Student: One arginine on a helix of the target, a DUF1330 domain-containing protein from Rhizorhabdus argentea, meets both VH and VL of this antibody Fv.

The target sequence is: MSIYVVSVLDKQDPETYMEYSRRARLPLAEVGGEIVVSSDAPVFLEGGEEANRLVILRFNDEEAFDRWWNSETYQNAIPFRHRSAKTFFVAKVPGFEG

The starting design is: VH: QVQLQESGPGLVAPSQSLSITCTVSGFSFTSQSDNWVRQPPGKGLEWLGMIRQGGTTYYNSALKSRLSISKDNSKSQVFLKMNSLHTDDTARYYCARTKKNAIGYWGQGTTVTVSS VL: DIVLTQSPASLSASVGETVTITCRASGNAHGRLAWYQQKQGKSPQLLVYYADELADGVPSRFSGSGSGTQYSLKINSLQPDDFGSYYCQHNYKRPYTFGGGTKLEIK

Structure prediction before any mutation:
């Protein structure tokens, strides 16, 4: 079952946020994770005030997600996201397998 | 070399409105947020509000009903308007540019005196 | 709104001394805390951002620390140019309020 990660943020310090992105991509590639959406210009039809960035990642299964999320490299990247953006949420979502 | 220069009225009567213009130079005007901060004589700094590069504004909660911040990207200018002035609005008013989520660049400030 | 309480409001110190100024937040500021120096008759200048990162050109005798609701600015080996006023400010959630200030005077 695919796992999706949906992130909605207000990116406030783009330079520091780029450091988060750079660090986060390495362990993503290692687990075969896919960037489905990476947008600095989402249009929110409802809600999302103050948000300016939306990311959707896909993992083949929960084990791949767990290896990414729990990796030392990703965990060390999180402070760069927290300093540079307001994180509204990062949600783990099981895929619709129909 | 970001430079910010405030231009304001100097002396304003109570109950009137204050308008201050900030001209920004040295870097891309649209790359970061700009803030307004004031300092009454002999007192501390008070954050008034900010405008983001996309135009969204945020205000000091206590002053929100009297404040308006806007900008003109074509002129690299940021504007502060404050209505219903009274004497304790006398202060030095700064415009200032965000860097690393803090205020990294400050104008020289302009003094506004509210007096009858 | 997050309110910042700065202490002390003023202090006197001699050149060469070490001083510490504190900033207490009414809610968790998550390390989104800046320090500014303002010399008499001048605009403020950024010293520290993200609680402990020195701004460009700031001498290493300045240091910031803290997390959560408690933050400090330390000035080692005071120099004559260090006398003036110091302010903390959070930038975690709007409004981005300032502390009340600390006036650092010679002697």
């Amino acid at each position: 079952m695919s796992i999706y990660v949906v992130s909605v943020l207000d990116k406030q310090d783009p330079e520091t946020y780029m450091e988060y992105s750079r660090r986060a991509r390495l362990p993503l590639a290692e687990v075969g994770g896919e960037i489905v959406v990476s947008s600095d210009a989402p249009v929110f039809l409802e809600g999302g005030e103050e948000a300016n960035r939306l990311v959707i990642l896909r993992f083949n299964d929960e084990e791949a997600f767990d290896r990414w999320w729990n990796s030392e490299t990703y965990q060390n990247a999180i402070p760069f996201r927290h300093r540079s953006a307001k994180t509204f949420f990062v949600a783990k979502v099981p895929g619709f397998e129909g | 070399q970001v430079q910010l220069q405030e231009s304001g009225p100097g002396l304003v009567a109570p109950s009137q409105s204050l308008s201050i213009t900030c001209t920004v130079s040295g870097f891309s005007f649209t790359s970061q947020s700009d803030n307004w901060v004031r300092q009454p004589p002999g007192k501390g700094l008070e954050w008034l509000g900010m405008i983001r590069q996309g135009g969204t504004t945020y205000y000091n909660s206590a002053l929100k009903s009297r404040l308006s911040i806007s900008k003109d990207n074509s002129k690299s200018q940021v504007f502060l308007k404050m209505n219903s002035l009274h004497t304790d609005d006398t202060a030095r008013y700064y415009c200032a540019r965000t860097k690393k989520n803090a205020i990294g660049y400050w104008g020289q400030g302009t003094t506004v005196t509210v007096s009858s | 709104d997050i309110v910042l309480t700065q202490s002390p409001a003023s202090l006197s110190a001699s050149v060469g001394e070490t001083v510490t100024i504190t900033c207490r937040a009414s809610g968790n500021a998550h390390g989104r805390l800046a320090w500014y120096q303002q010399k008499q008759g001048k605009s403020p200048q950024l010293l520290v951002y993200y609680a402990d990162e020195l701004a460009d050109g700031v001498p290493s005798r300045f240091s910031g620390s803290g997390s959560g609701t408690q933050y400090s600015l330390k000035i080692n080996s005071l120099q004559p140019d260090d006398f003036g006023s110091y302010y903390c400010q959070h930038n975690y959630k709007r409004p981005y309020t300032f502390g009340g200030g600390t006036k650092l005077e010679i002697k």

How do they fit together?

Tutor: Every structure and binding outcome here is computed, with no experiment behind it. Numbering runs sequentially along each chain, and residues without VH or VL are the target's. That arginine, Arg83, forms salt bridges with VL Asp52 and VL Glu53 and lies against VL Arg32 and VL Tyr50. Elsewhere, the acidic Asp10, Glu15 and Glu50 pair with positive side chains of the binder. Each trial is compared with its parent, the best design so far.

Student: Is VL Arg94Ile with VL Tyr96Arg harmful or helpful to the complex?

Tutor: Roughly neutral in the prediction, so the parent stays. In CDR-L3, VL Arg94 gives up salt bridges to Asp10 and Glu50, and VL Tyr96 loses a glancing touch on Gln12. Neither replacement makes a lasting contact, which suggests those bridges are dispensable.

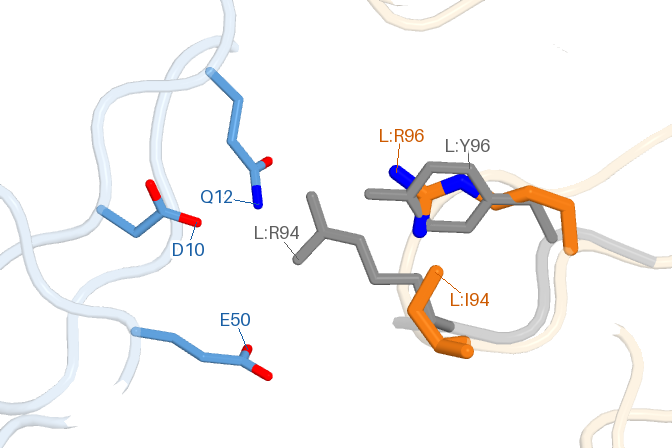
VL Arg94Ile and VL Tyr96Arg with Asp10, Gln12 and Glu50, showing old side chains gray, new ones orange and target residues blue. Dashes in these pictures mark polar contacts in a single prediction; the text counts only contacts that most of the models share.

Student: Is the variant with VH Lys100His and VH Asn101Ser the better binder?

Tutor: No, it is predicted to be far worse. In the parent's CDR-H3, the lysine pairs with Glu15 and hydrogen-bonds to Thr16, while the asparagine touches Gln12 and bonds to the Arg83 backbone. The variant cannot be placed reliably; its shorter side chains may fail to reach.

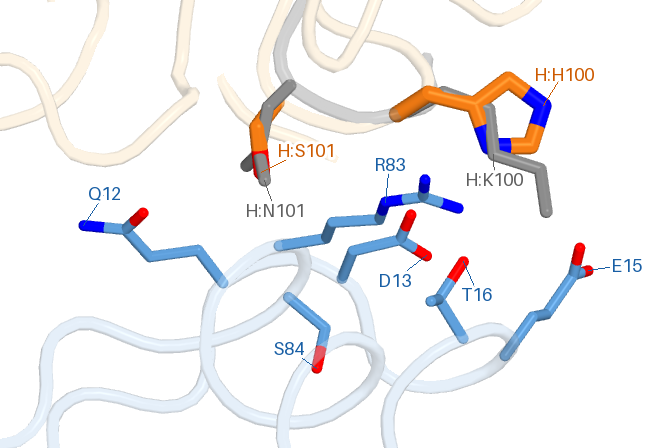
VH Lys100His and VH Asn101Ser with Gln12, Glu15, Thr16 and Arg83.

Student: With VL Tyr96Asn alone, does the binder become less sticky?

Tutor: No, it is modelled as about equally sticky, and the parent stays. The tyrosine only grazes Gln12 and the asparagine finds no steady partner, so there seems little to lose.

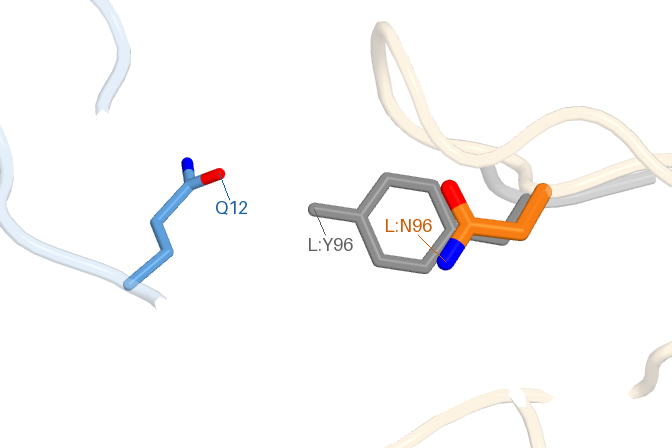
VL Tyr96Asn with Gln12.

Student: Would I regret ordering VH Asn101Tyr with VL Arg94Thr?

Tutor: Probably; predicted binding gets much worse, with no dependable docking. Since losing the VL Arg94 salt bridges is tolerated earlier, I suspect the bulky tyrosine, which may not fit where asparagine meets Gln12 and the Arg83 backbone. Neither mutation is isolated, though.

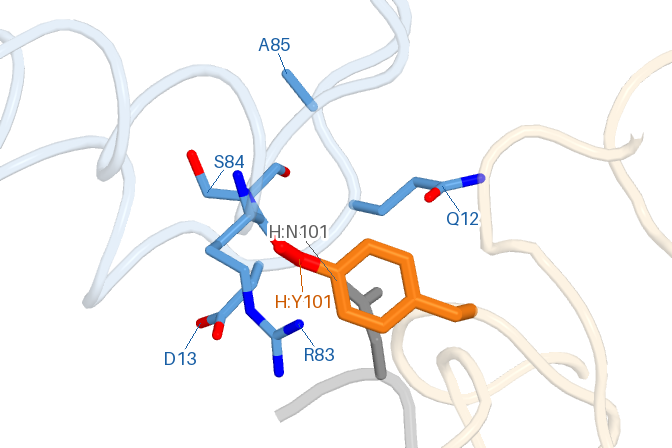
VH Asn101Tyr with Gln12, Asp13 and Arg83.

Student: What is your verdict on VH Tyr58Glu with VL Tyr50Trp?

Tutor: A large hindrance, as modelled, leaving the binding mode uncertain. VH Tyr58 in CDR-H2 rests against Glu50, which could repel a glutamate. VL Tyr50 in CDR-L2 hydrogen-bonds to Asp13 and the Arg83 backbone, and tryptophan lacks its hydroxyl. Either could be responsible.

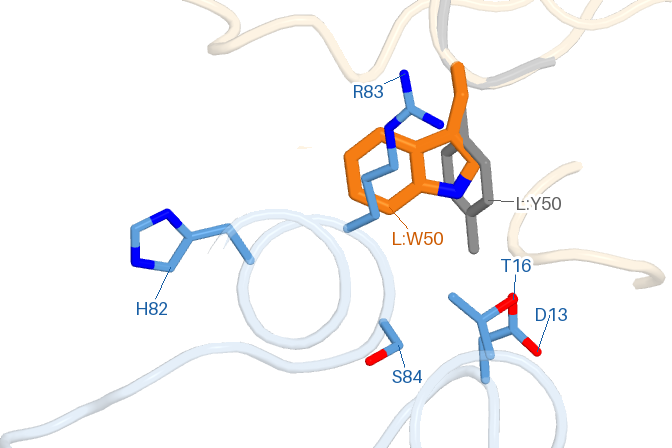
VL Tyr50Trp laid onto the parent's pose, with Asp13, Thr16 and Arg83.

Student: What happens to affinity with VH Tyr58Asp alone?

Tutor: Predicted affinity falls, and the variant has no trustworthy placement. A short acid replaces the ring lying against Glu50, so lost packing and charge repulsion are both plausible causes.

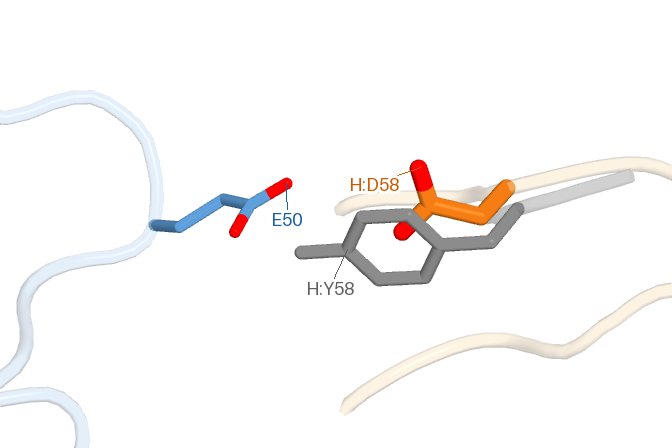
VH Tyr58Asp with Glu50.

Student: Does VH Thr56Arg harm or help the complex?

Tutor: It helps, by prediction, and joins the parent. The CDR-H2 threonine has no stable contact, whereas the longer, positive arginine lies against Glu50 and forms a salt bridge with it. VL Arg94 loses its own bridge to Glu50 in the exchange.

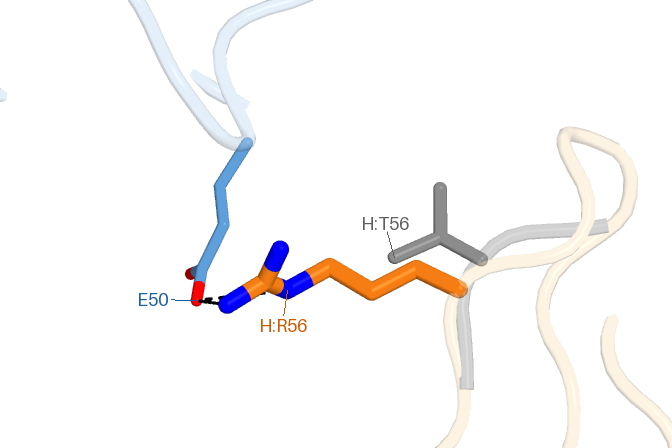
VH Thr56Arg with Glu50.

Student: Do VL Arg32Lys and VL Tyr50Asn make a better binder?

Tutor: No, a far worse one is predicted, with no settled pose. In the parent, VL Arg32 in CDR-L1 hydrogen-bonds to Gln12 and the Arg83 backbone, while VL Tyr50 bonds to Asp13 and leans on Arg83. Lysine keeps the charge but lacks arginine's branched hydrogen-bonding head, and asparagine lacks the ring; both losses may matter.

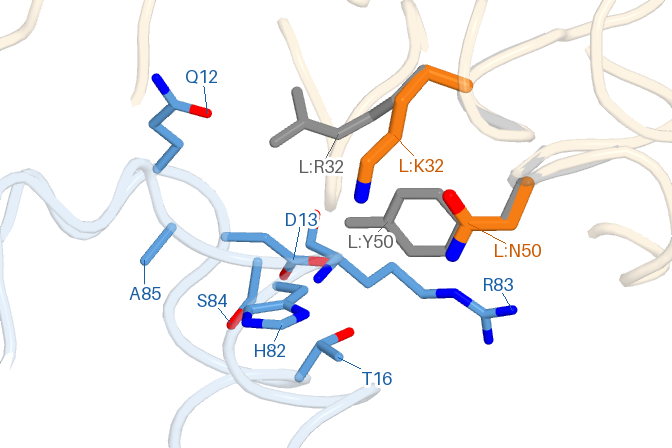
VL Arg32Lys and VL Tyr50Asn laid onto the parent's pose, with Gln12, Asp13 and Arg83.

Student: Is the binder less sticky with VH Asn101His and VL Glu53Arg?

Tutor: Yes, far less in the model, which cannot dock it convincingly. The VL mutation turns a salt-bridge partner of Arg83 into a like charge, and histidine may disturb the VH hydrogen bond to that residue's backbone. Their effects cannot be separated.

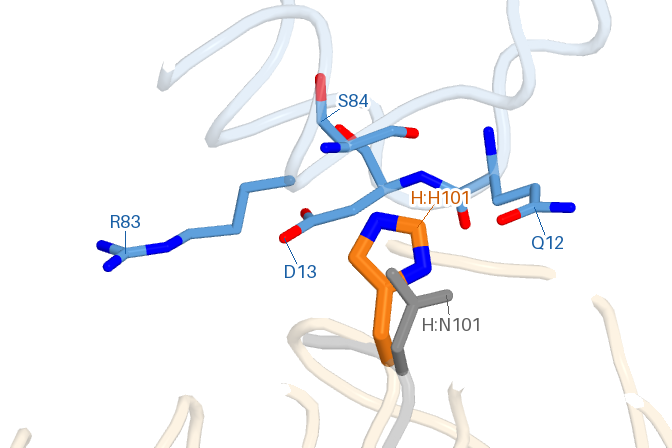
VH Asn101His laid onto the parent's pose, with Gln12, Asp13 and Arg83.

Student: Is VL His30Leu with VL Lys93Asp an order I'd regret?

Tutor: No, predicted binding improves greatly, and both carry forward. Neither old residue holds a contact, but the CDR-L1 leucine now sits against His82 and the CDR-L3 aspartate pairs with Lys86, plausibly turning repulsion into attraction. VH Lys100 also gains a salt bridge to Asp13, VL Arg32 settles against Arg83, and VL Tyr92 against Lys86. The credit belongs to the pair.

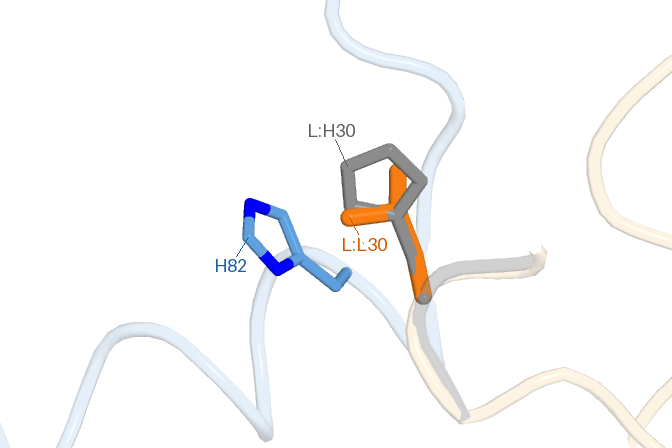
VL His30Leu with His82, the old binder laid onto the new pose.

Student: Are VH Tyr58Arg and VL Arg32Phe together a help, a hindrance or neither?

Tutor: A major predicted hindrance, with no reliable geometry. Phenylalanine's side chain cannot reproduce the hydrogen bonds of VL Arg32 to Gln12 and the backbones of His82 and Arg83. The VH Tyr58 ring against Glu50 also goes, and a complementary charge there does not rescue the pair.

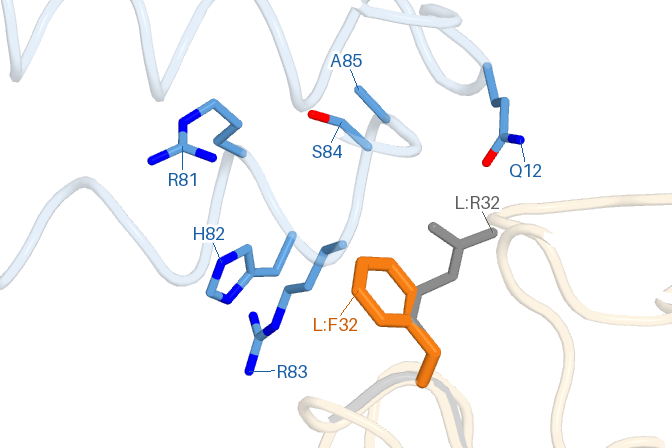
VL Arg32Phe laid onto the parent's pose, with Gln12, His82 and Arg83.

Student: What happens to affinity when VH Arg56Leu is introduced?

Tutor: Computed affinity holds about steady, so arginine stays. In this parent it lies along Glu49 and Glu50 and hydrogen-bonds to the Glu49 backbone. Leucine keeps only the packing, suggesting that contact surface matters more here than charge.

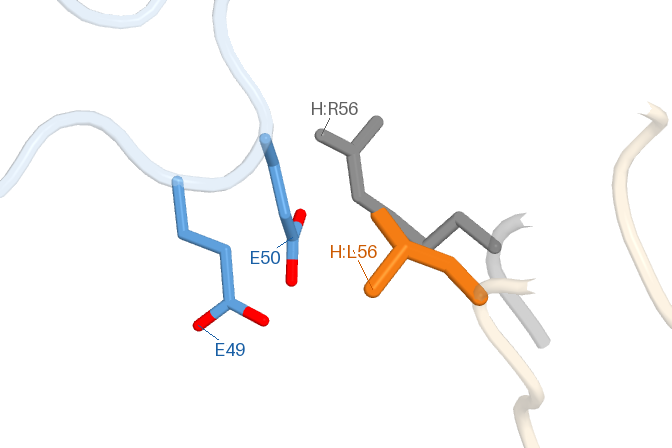
VH Arg56Leu with Glu49 and Glu50.

Student: Is VH Arg52Asp with VH Asn101Leu harmful or helpful?

Tutor: Very harmful, according to the prediction. Reversing the CDR-H2 charge removes a salt bridge with Asp10, while leucine touches Gln12 but drops the bond to the Arg83 backbone. The damage spreads: VH Arg56 loses its Glu49 backbone bond and Glu50 packing, and VL Arg32 its His82 backbone bond.

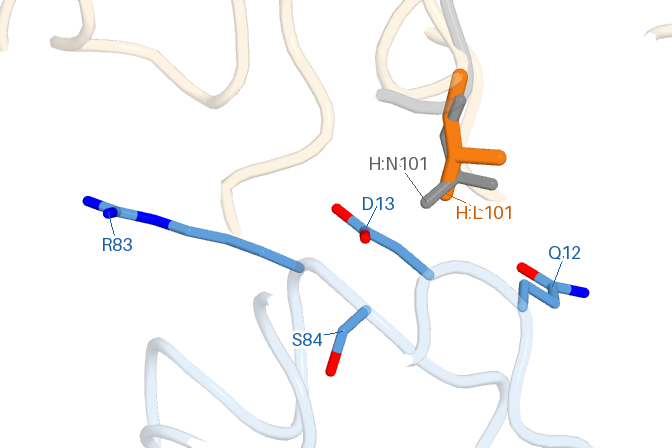
VH Asn101Leu with Gln12, Asp13 and Arg83.

Student: Is the variant with VL Tyr50Trp and VL Tyr92Phe expected to bind better?

Tutor: No, it is expected to bind far worse. Tryptophan rests on Thr16 and Arg83 without the hydrogen bonds to Asp13 and the Arg83 backbone. Phenylalanine loses a bond to the Thr87 backbone and only brushes Lys86. The salt bridges from VH Lys100 to Glu15 and VL Glu53 to Arg83 also vanish, as does the bond from VL Arg32 to the Arg83 backbone. Either hydroxyl, or both, may be important.

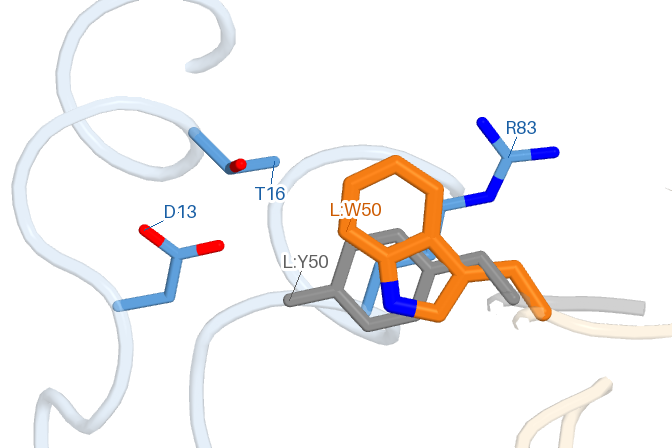
VL Tyr50Trp with Asp13, Thr16 and Arg83.

Student: Do VH Gln53Gly and VL Leu30Tyr make the binder less sticky?

Tutor: No, it is predicted to become stickier, and both are kept. Tyrosine lies against His82 as leucine does, and VH position 53 has no persistent contact before or after. An aromatic ring may suit histidine better, but the contacts do not explain the gain.

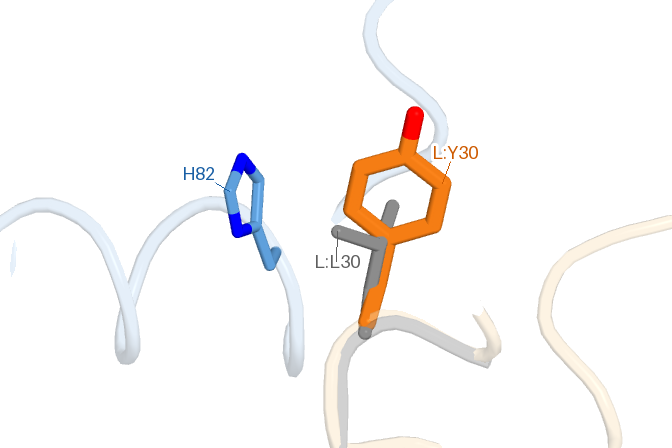
VL Leu30Tyr with His82.

Student: Which design is best overall?

Tutor: This latest one, with a confident interface and far better predicted binding than the start. It carries VH Gln53Gly, VH Thr56Arg, VL His30Tyr and VL Lys93Asp.

Its sequence is: VH: QVQLQESGPGLVAPSQSLSITCTVSGFSFTSQSDNWVRQPPGKGLEWLGMIRGGGRTYYNSALKSRLSISKDNSKSQVFLKMNSLHTDDTARYYCARTKKNAIGYWGQGTTVTVSS VL: DIVLTQSPASLSASVGETVTITCRASGNAYGRLAWYQQKQGKSPQLLVYYADELADGVPSRFSGSGSGTQYSLKINSLQPDDFGSYYCQHNYDRPYTFGGGTKLEIK

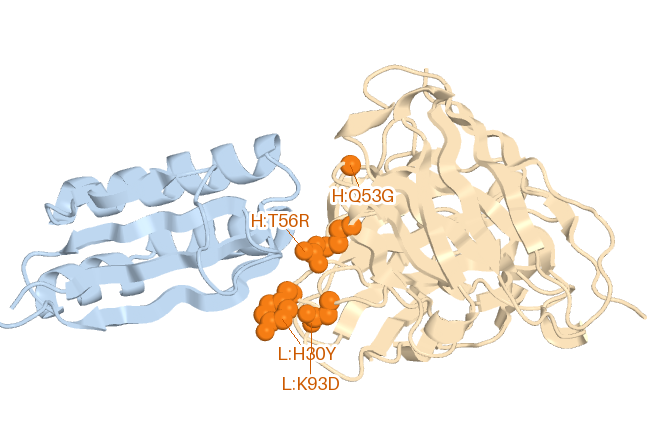
The final complex, target pale blue and binder pale orange, with side chains that differ from the start as orange spheres.

Student: What does this target want from a binder?

Tutor: The predictions favor surrounding Arg83, with acids at VL 52 and 53 for its charge, and VL Arg32, VL Tyr50 and VH Asn101 hydrogen-bonding to its backbone. They favor positive side chains at VH 52 for Asp10 and at VH 100 for Asp13 and Glu15. Around that core, they prefer tyrosine at VH 58 and arginine or leucine at VH 56 against Glu50, tyrosine or leucine at VL 30 against His82, and VL Tyr92 with an acid at VL 93 beside Lys86. VL 94 and 96 appear tolerant.

Much of this evidence comes from paired mutations, so individual roles remain inferences. The predictions argue against placing like charges opposite Asp10, Glu50 or Arg83, and against trading the hydrogen-bonding side chains around Arg83 for bulkier, shorter or nonpolar ones.